Side chains at the interface of a minibinder and a BadM/Rrf2 regulator

An asparagine projects from a helix of our target, with a serine and a histidine close by, and side chains of the binder gather around it. The target is a BadM/Rrf2 family transcriptional regulator from Rhodobacterales, and the binder is a three-helix protein of 68 residues. The structures are computed, and every effect on binding is a judgment drawn from a prediction model's score for the interface, with nothing measured.

Here is the target sequence: MRITKRTNLAIRVLMFCGANAGRLVTKSEVSDRCNTSENHLAQVINQLGQLGYLHTQRGRNGGITLGRPMDEIVIGDVFRQIEAGVPLAECFADVDNTCPLVDACRLRLAIADAAEAFYAHLDQVRLDALVCGNEGLLDILVPGRCAGTATP

And here is the starting design: GIGNFNAEDRYWYARLRYYFNKFRYAVKHGTFFSDEELDQFDEAMRRLRAGGHDDVVDEYARERDKLL

Predicted structure:
């Protein structure tokens, strides 16, 4: 199973917004902290907005927030929704007469079953479980958090 | 300001416009870019910046973000 760049970025964007809940974050902040191009980020923000995971506010003082509480964002569903629509043509053998569509369909079905088992495992994971109390993540995603925070 | 586009600049500017219009369509109609298409959108911006056309690229980046 390979996670697409789009899905990986979508999860990282959600974690960043969750770690900074309570304020609008800018696209530039997300791009910096997630180490991604602004064009890849723009598509992911649009897609997550359409799915209701993000709310975007336009304008000079605009930005991005989560569109749902963190405990209502189920990671397995995010994967399914972002990974949806794997083209059948990618599974097509370049074969002409006795096309091995039967074999390709069986392999494709086996892969789809494995993917669903993977997503079903992630159905027990919500965004808050990834973010809340995760000191390593917060140190990366929340500016200035690493400075002098630990008890000596 | 767009001043002096050479042939390479005109090629990448056409590509930039193509990907920007496609992104606008995607926002309006719920369609997606492939990762390769997004990489090409990035490449067009990078090539125009390398040609000294940051003002053009920055304007398109601002217009892209207004669609979000």
């Amino acid at each position: 199973m390979r996670i697409t760049k789009r899905t990986n970025l979508a999860i990282r964007v959600l974690m960043f917004c969750g770690a900074n809940a309570g304020r609008l974050v800018t696209k530039s902040e997300v791009s910096d902290r997630c180490n991604t191009s602004e064009n890849h980020l723009a598509q992911v923000i649009n897609q997550l907005g359409q799915l209701g995971y993000l709310h975007t506010q336009r304008g000079r003082n605009g930005g991005i927030t989560l569109g749902r509480p963190m405990d209502e964002i189920v990671i397995g569903d995010v994967f399914r929704q972002i990974e949806a629509g794997v083209p059948l043509a990618e599974c097509f053998a370049d074969v002409d007469n006795t096309c091995p569509l039967v074999d390709a369909c069986r392999l494709r079905l086996a892969i789809a079953d494995a993917a669903e088992a993977f997503y079903a495992h992630l159905d027990q994971v919500r965004l808050d479980a990834l973010v809340c109390g995760n000191e390593g993540l917060l140190d990366i995603l929340v500016p200035g958090r690493c400075a002098g925070t630990a008890t000596p | 300001g767009i001043g002096n586009f050479n042939a390479e600049d005109r090629y990448w500017y056409a590509r930039l416009r193509y990907y920007f219009n496609k992104f606008r369509y995607a926002v309006k109609h719920g369609t997606f870019f492939s990762d390769e298409e997004l990489d090409q959108f990035d490449e067009a911006m990078r090539r125009l910046r390398a040609g000294g056309h940051d003002d053009v690229v920055d304007e398109y980046a601002r217009e892209r973000d207004k669609l979000l």

That asparagine is the target's N39, and the binder's second helix runs past it and its neighbors S37 and H40. The binder's first helix and the following loop meet target A42, Q43, N46 and Q47, while its third helix and tail reach target K27, E38, T56 and R58. We compare each variant with the working design, meaning the best one so far.

We begin in the binder's third helix, with D to P at position 65. The aspartate forms a salt bridge with target K27, though it also lies near the like charge of target E38. This variant is predicted to bind far worse, and the model cannot place it reliably. Proline removes the charge and tends to disrupt helices, and either effect could be responsible.

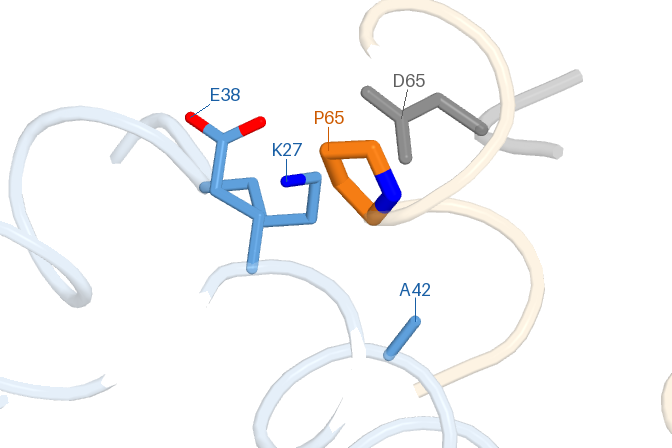
D to P at position 65, laid onto the earlier pose near target K27, E38 and A42, with the old side chain gray, the new one orange and target residues blue. Each close-up shows one of several predicted models, with close polar atoms joined by dashes; a bond that most other predictions lack is treated as absent in the text.

Next is D to S at position 42, in the second helix, where the aspartate hydrogen-bonds to target S37, N39 and H40. The change is computed to be highly unfavorable, and no trustworthy binding arrangement emerges. Serine, shorter and uncharged, probably cannot sustain that network.

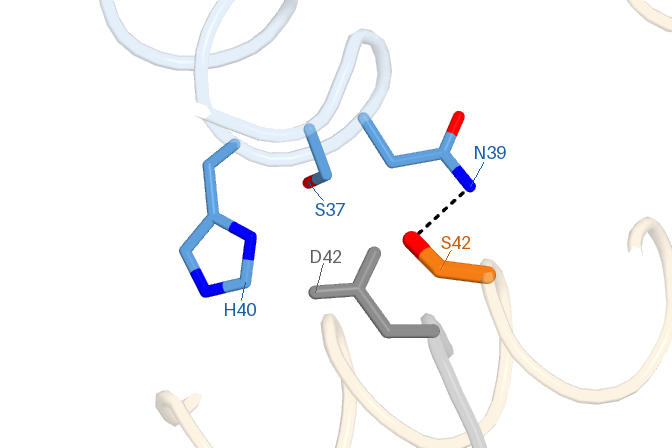
D to S at position 42, with target S37, N39 and H40.

In the binder's loop, consider F to L at position 32. The phenylalanine rests against target Q43 and Q47. The variant is superior by the score and becomes the working design. Leucine touches the same glutamines, so the contacts do not explain the gain, though a smaller side chain may settle there more easily.

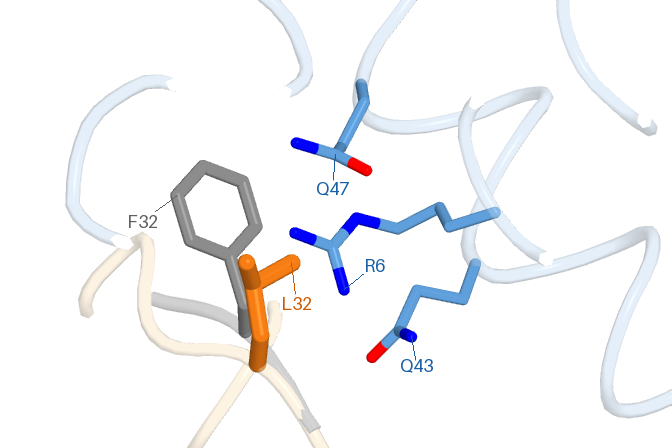
F to L at position 32, with target R6, Q43 and Q47.

Now take L to Q at position 38, in the second helix, where the leucine lies against target N39 and H40. Binding is predicted to be much worse, and the binder's placement becomes uncertain. Although those target residues are polar, they may be best covered here by a compact nonpolar group.

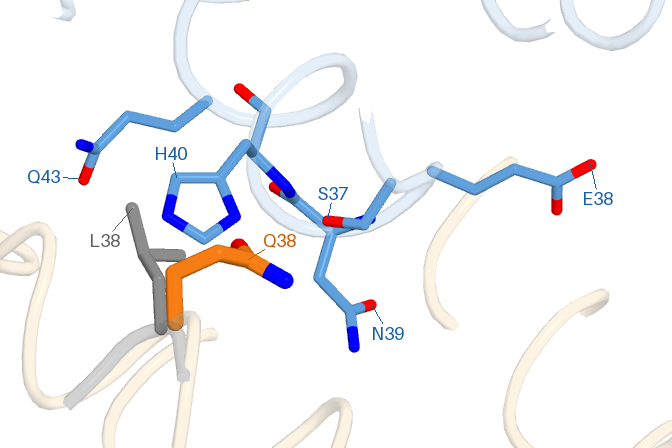
L to Q at position 38, overlaid on the earlier pose beside target N39, H40 and Q43.

Farther along that helix comes M to E at position 45. The methionine only grazes target N39. This change is computed to be favorable, and we carry it forward. The glutamate hydrogen-bonds to target N39, while binder F23 loses contact with target Q43. It is tempting to credit the new bond, but the benefit could also come from removing a long, greasy side chain from a polar edge.

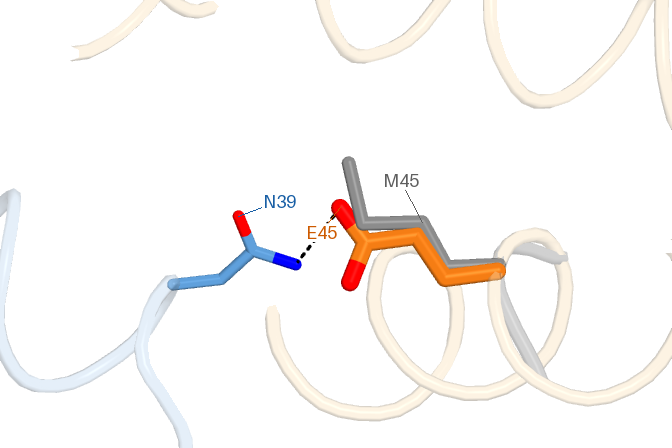
M to E at position 45, with target N39.

We return to the leucine covering target N39 and H40, with L to F at position 38. The variant is far inferior by the score. The ring touches both residues and target Q43, and binder F23 and R64 gain contacts too. However, binder D39 and D42 lose their hydrogen bonds to target H40, and binder V27 leaves target N46. The extra bulk seems to buy packing at the expense of the polar contacts next door.

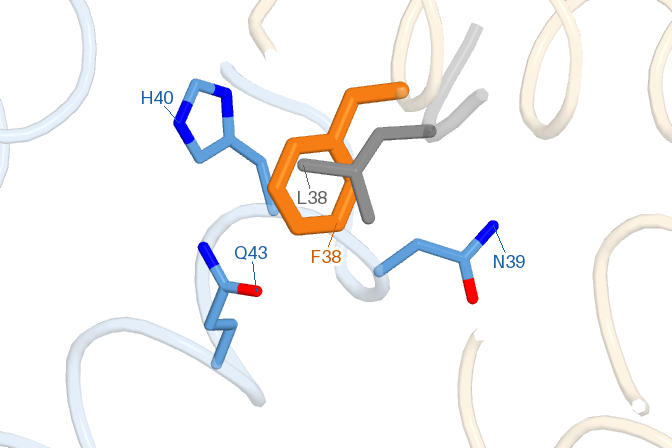
L to F at position 38, with target N39, H40 and Q43.

One residue along, we have D to S at position 39, where the aspartate hydrogen-bonds to target H40. This variant is predicted to bind much worse. Serine hardly reaches the histidine, which suggests that the length and charge of aspartate matter here.

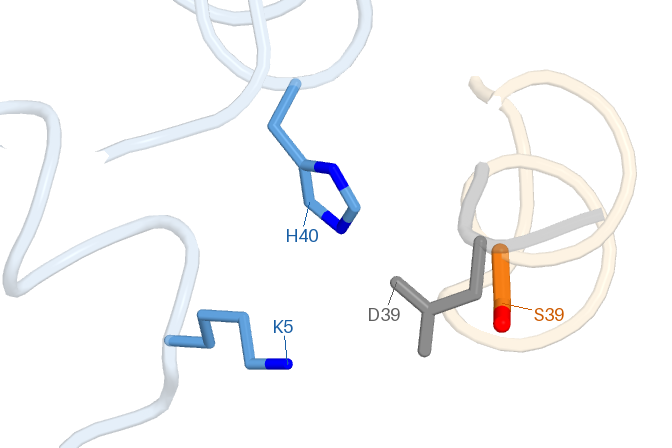
D to S at position 39, with target K5 and H40.

In the first helix, the change is F to Y at position 23, whose ring sits against target A42. It is computed to be strongly unfavorable. Tyrosine only skims target A42 and Q43, and although binder L32 picks up target Q47, binder V27 loses target N46. Making room for the hydroxyl may shift this helix off its seat.

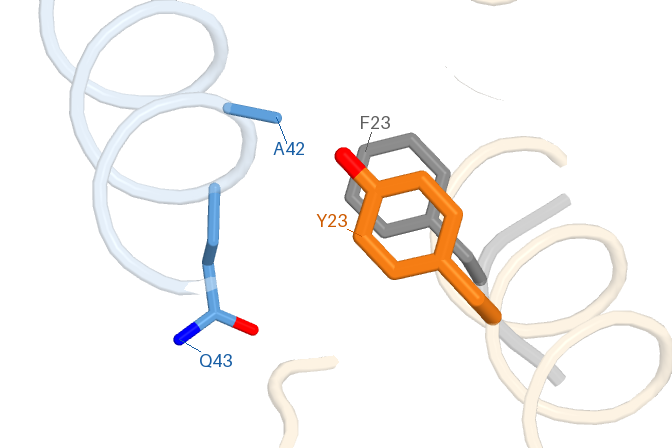
F to Y at position 23, with target A42 and Q43.

What about D to L at position 42, replacing the aspartate bonded to target S37, N39 and H40? The variant is greatly inferior by the score, and the model finds no dependable way to dock it. Leucine branches much as aspartate does, but its side chain cannot hydrogen-bond, so it probably leaves those polar groups without a partner.

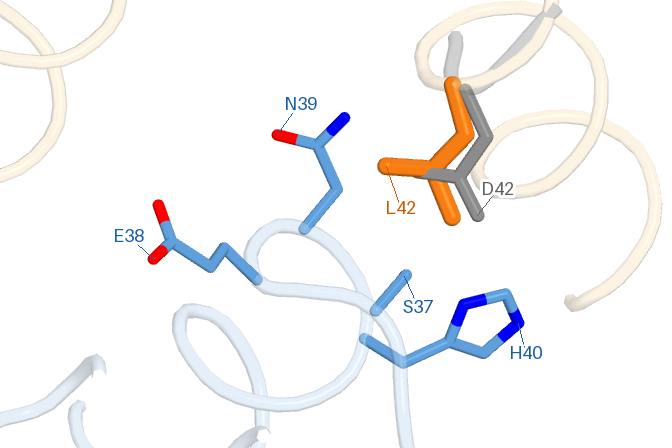
D to L at position 42, superimposed on the earlier pose near target S37, N39 and H40.

Then comes L to K at position 38, again at the leucine against target N39 and H40. Predicted binding is far worse, with no reliable arrangement of the complex. A likely cost is burying a long, charged side chain in a snug space.

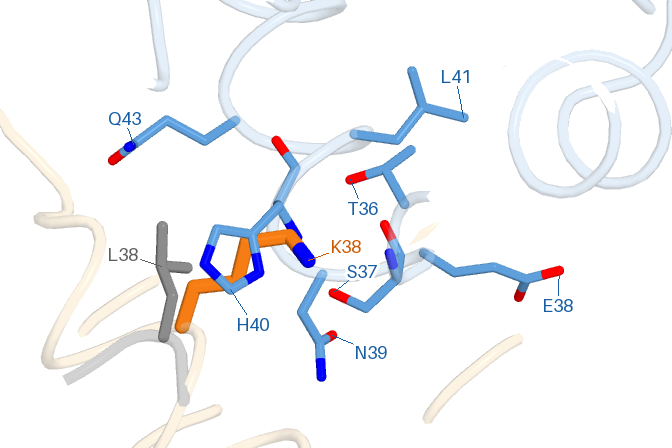
L to K at position 38, laid onto the earlier pose among target residues including N39, H40 and Q43.

Back in the first helix, we try V to A at position 27. The valine leans on target N46. The change is computed to be very unfavorable. Alanine makes only glancing contact with target N46 and Q50, so it appears too small to fill the gap.

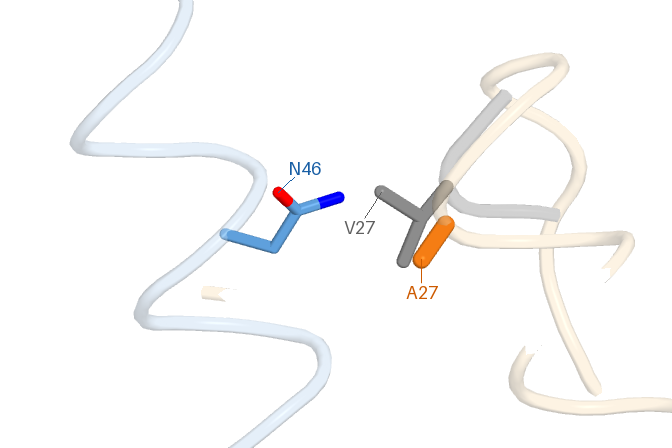
V to A at position 27, with target N46.

Now consider F to W at position 41, in the second helix, where the ring lies against target N39. This variant is predicted to bind better, and tryptophan joins L32 and E45 in the working design. Its partner is still target N39. The broader ring may cover the asparagine more fully, though the contacts alone do not show why it helps.

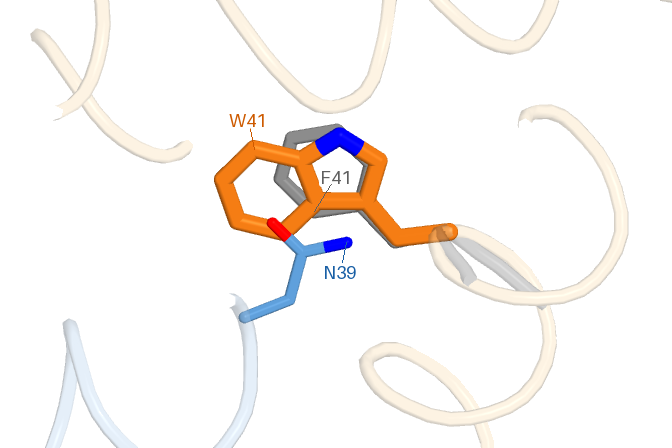
F to W at position 41, with target N39.

In the third helix, R to E at position 64 reverses a charge. The arginine touches target E38 and A42, forming a salt bridge with the former and a hydrogen bond with target N39. By the score the variant is about level, so arginine stays. Glutamate merely brushes target K27 and N39, while binder L38 loses its packing with target N39 and binder D65 with target K27. The contacts do not explain why so much loss costs so little.

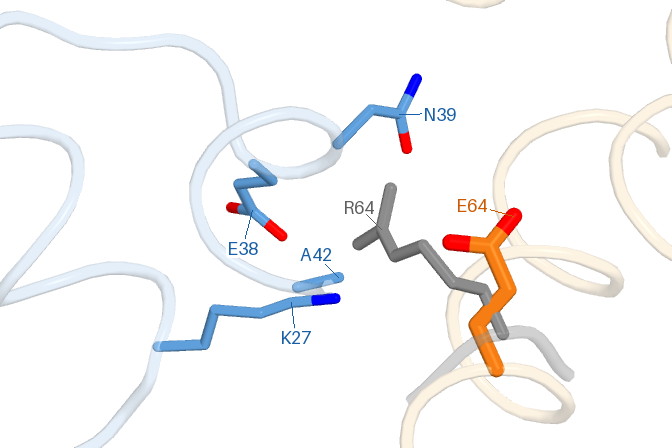
R to E at position 64, with target K27, E38, N39 and A42.

Nearby is K to N at position 66, where the binder's backbone hydrogen-bonds to target R58. The change is computed to be roughly neutral and is not kept. The bond survives, presumably because it needs no particular side chain. Elsewhere, binder L68 gains target I45, while binder D35 and D39 lose their contacts with target K5.

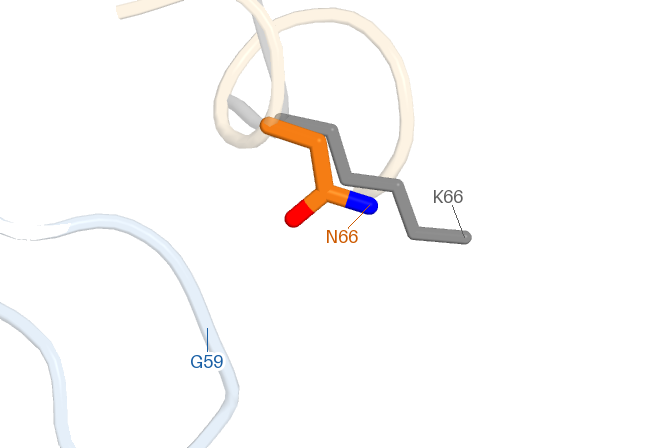
K to N at position 66, with target G59.

With D to Q at position 42, we again replace the partner of target S37, N39 and H40. The variant is predicted to bind far worse. Glutamine scarcely meets target S37 and N39, and binder D39 loses both its salt bridge to target K5 and its hydrogen bond to target H40. A longer, neutral amide apparently cannot stand in for the short carboxylate.

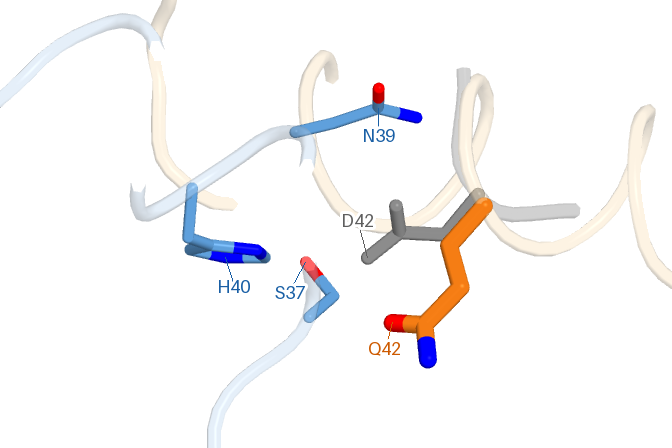
D to Q at position 42, with target S37, N39 and H40.

Next, E to V at position 45 replaces the glutamate that hydrogen-bonds to target N39. Predicted binding is about the same, and glutamate remains. Valine has little contact with the asparagine. Binder F23 regains target Q43, while binder L38, D39 and L67 lose their links to target N39, K5 and R58, respectively. This suggests that the earlier gain here owes more to losing methionine than to making a hydrogen bond.

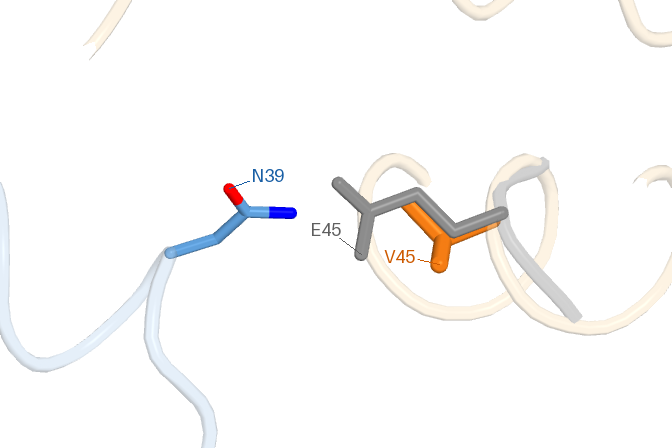
E to V at position 45, with target N39.

Take K to E at position 66, the lysine whose backbone bonds to target R58. The variant is comparable by the score, and lysine stays. The backbone bond persists, which fits a position where side-chain charge matters little.

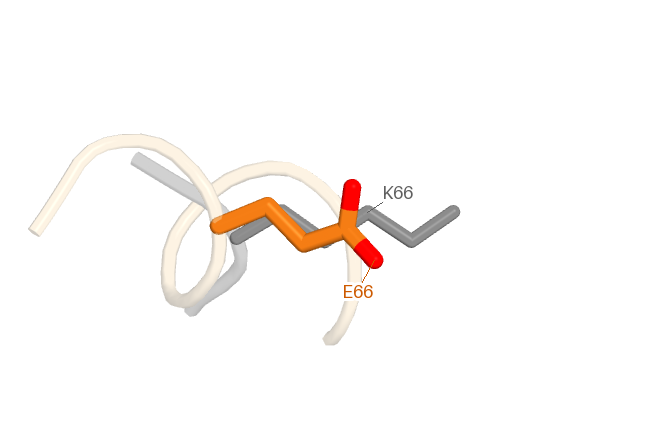
K to E at position 66, with no target residue close enough to draw.

In the loop, we have F to W at position 33, whose backbone hydrogen-bonds to target Q43. The change is computed to be unfavorable. That bond holds, but binder D39 loses its salt bridge with target K5. Other variants lose that bridge with little cost, so it is an incomplete explanation, and the larger ring may simply fit the loop less well.

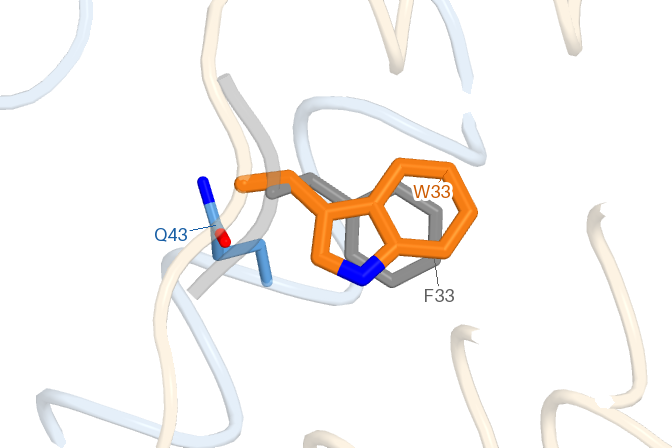
F to W at position 33, with target Q43.

Now D to E at position 42 lengthens the acid that bonds to target S37, N39 and H40. The variant is predicted to bind worse. Of those partners, glutamate holds only S37. Binder D39 also loses its bond to target H40, though binder F23 gains target Q43. Keeping the charge may be why the penalty is milder than for the other changes here, but the added length seems to spoil the geometry.

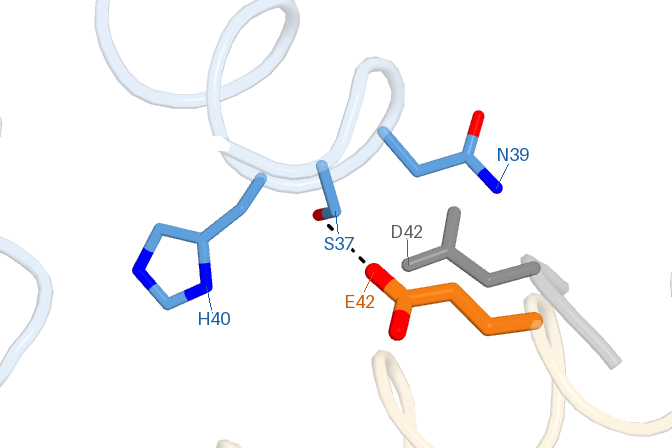
D to E at position 42, with target S37, N39 and H40.

The best design overall carries F to L at position 32, M to E at position 45 and F to W at position 41. It is predicted to bind far better than the start, and its interface is modelled with confidence.

Here is its sequence: GIGNFNAEDRYWYARLRYYFNKFRYAVKHGTLFSDEELDQWDEAERRLRAGGHDDVVDEYARERDKLL

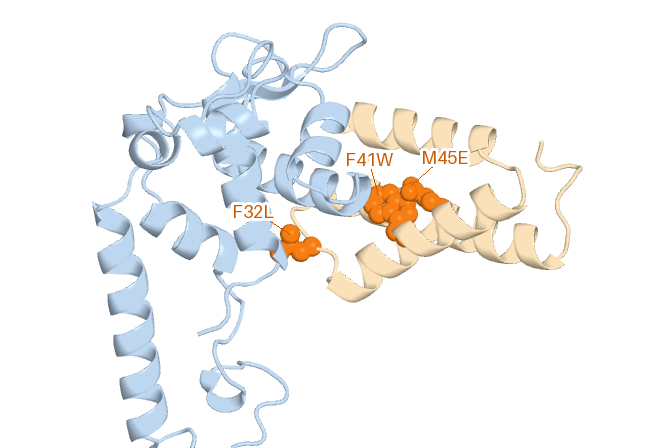
The whole final complex, with the target pale blue, the binder pale orange and the side chains that differ from the start as orange spheres.

So what does this target want? The predictions favor a closely fitted second helix facing target S37, N39 and H40. On the binder, that means aspartate at 42 for the hydrogen-bond network, aspartate at 39 toward target H40 and K5, leucine at 38, and a broad tryptophan ring at 41. Around that center, they favor nonpolar side chains of particular sizes, with phenylalanine at binder positions 23 and 33, valine at 27 and leucine at 32.

Other binder positions look more forgiving. Position 45 accepts glutamate or valine, 64 tolerates a charge reversal, and 66 makes its contact through the backbone. The predictions argue against proline in place of the aspartate at 65, polar or bulkier residues at 38, enlarging 23 or 33, and trimming 27 or 39. They also disfavor every replacement tried for the aspartate at 42, even one that keeps its charge.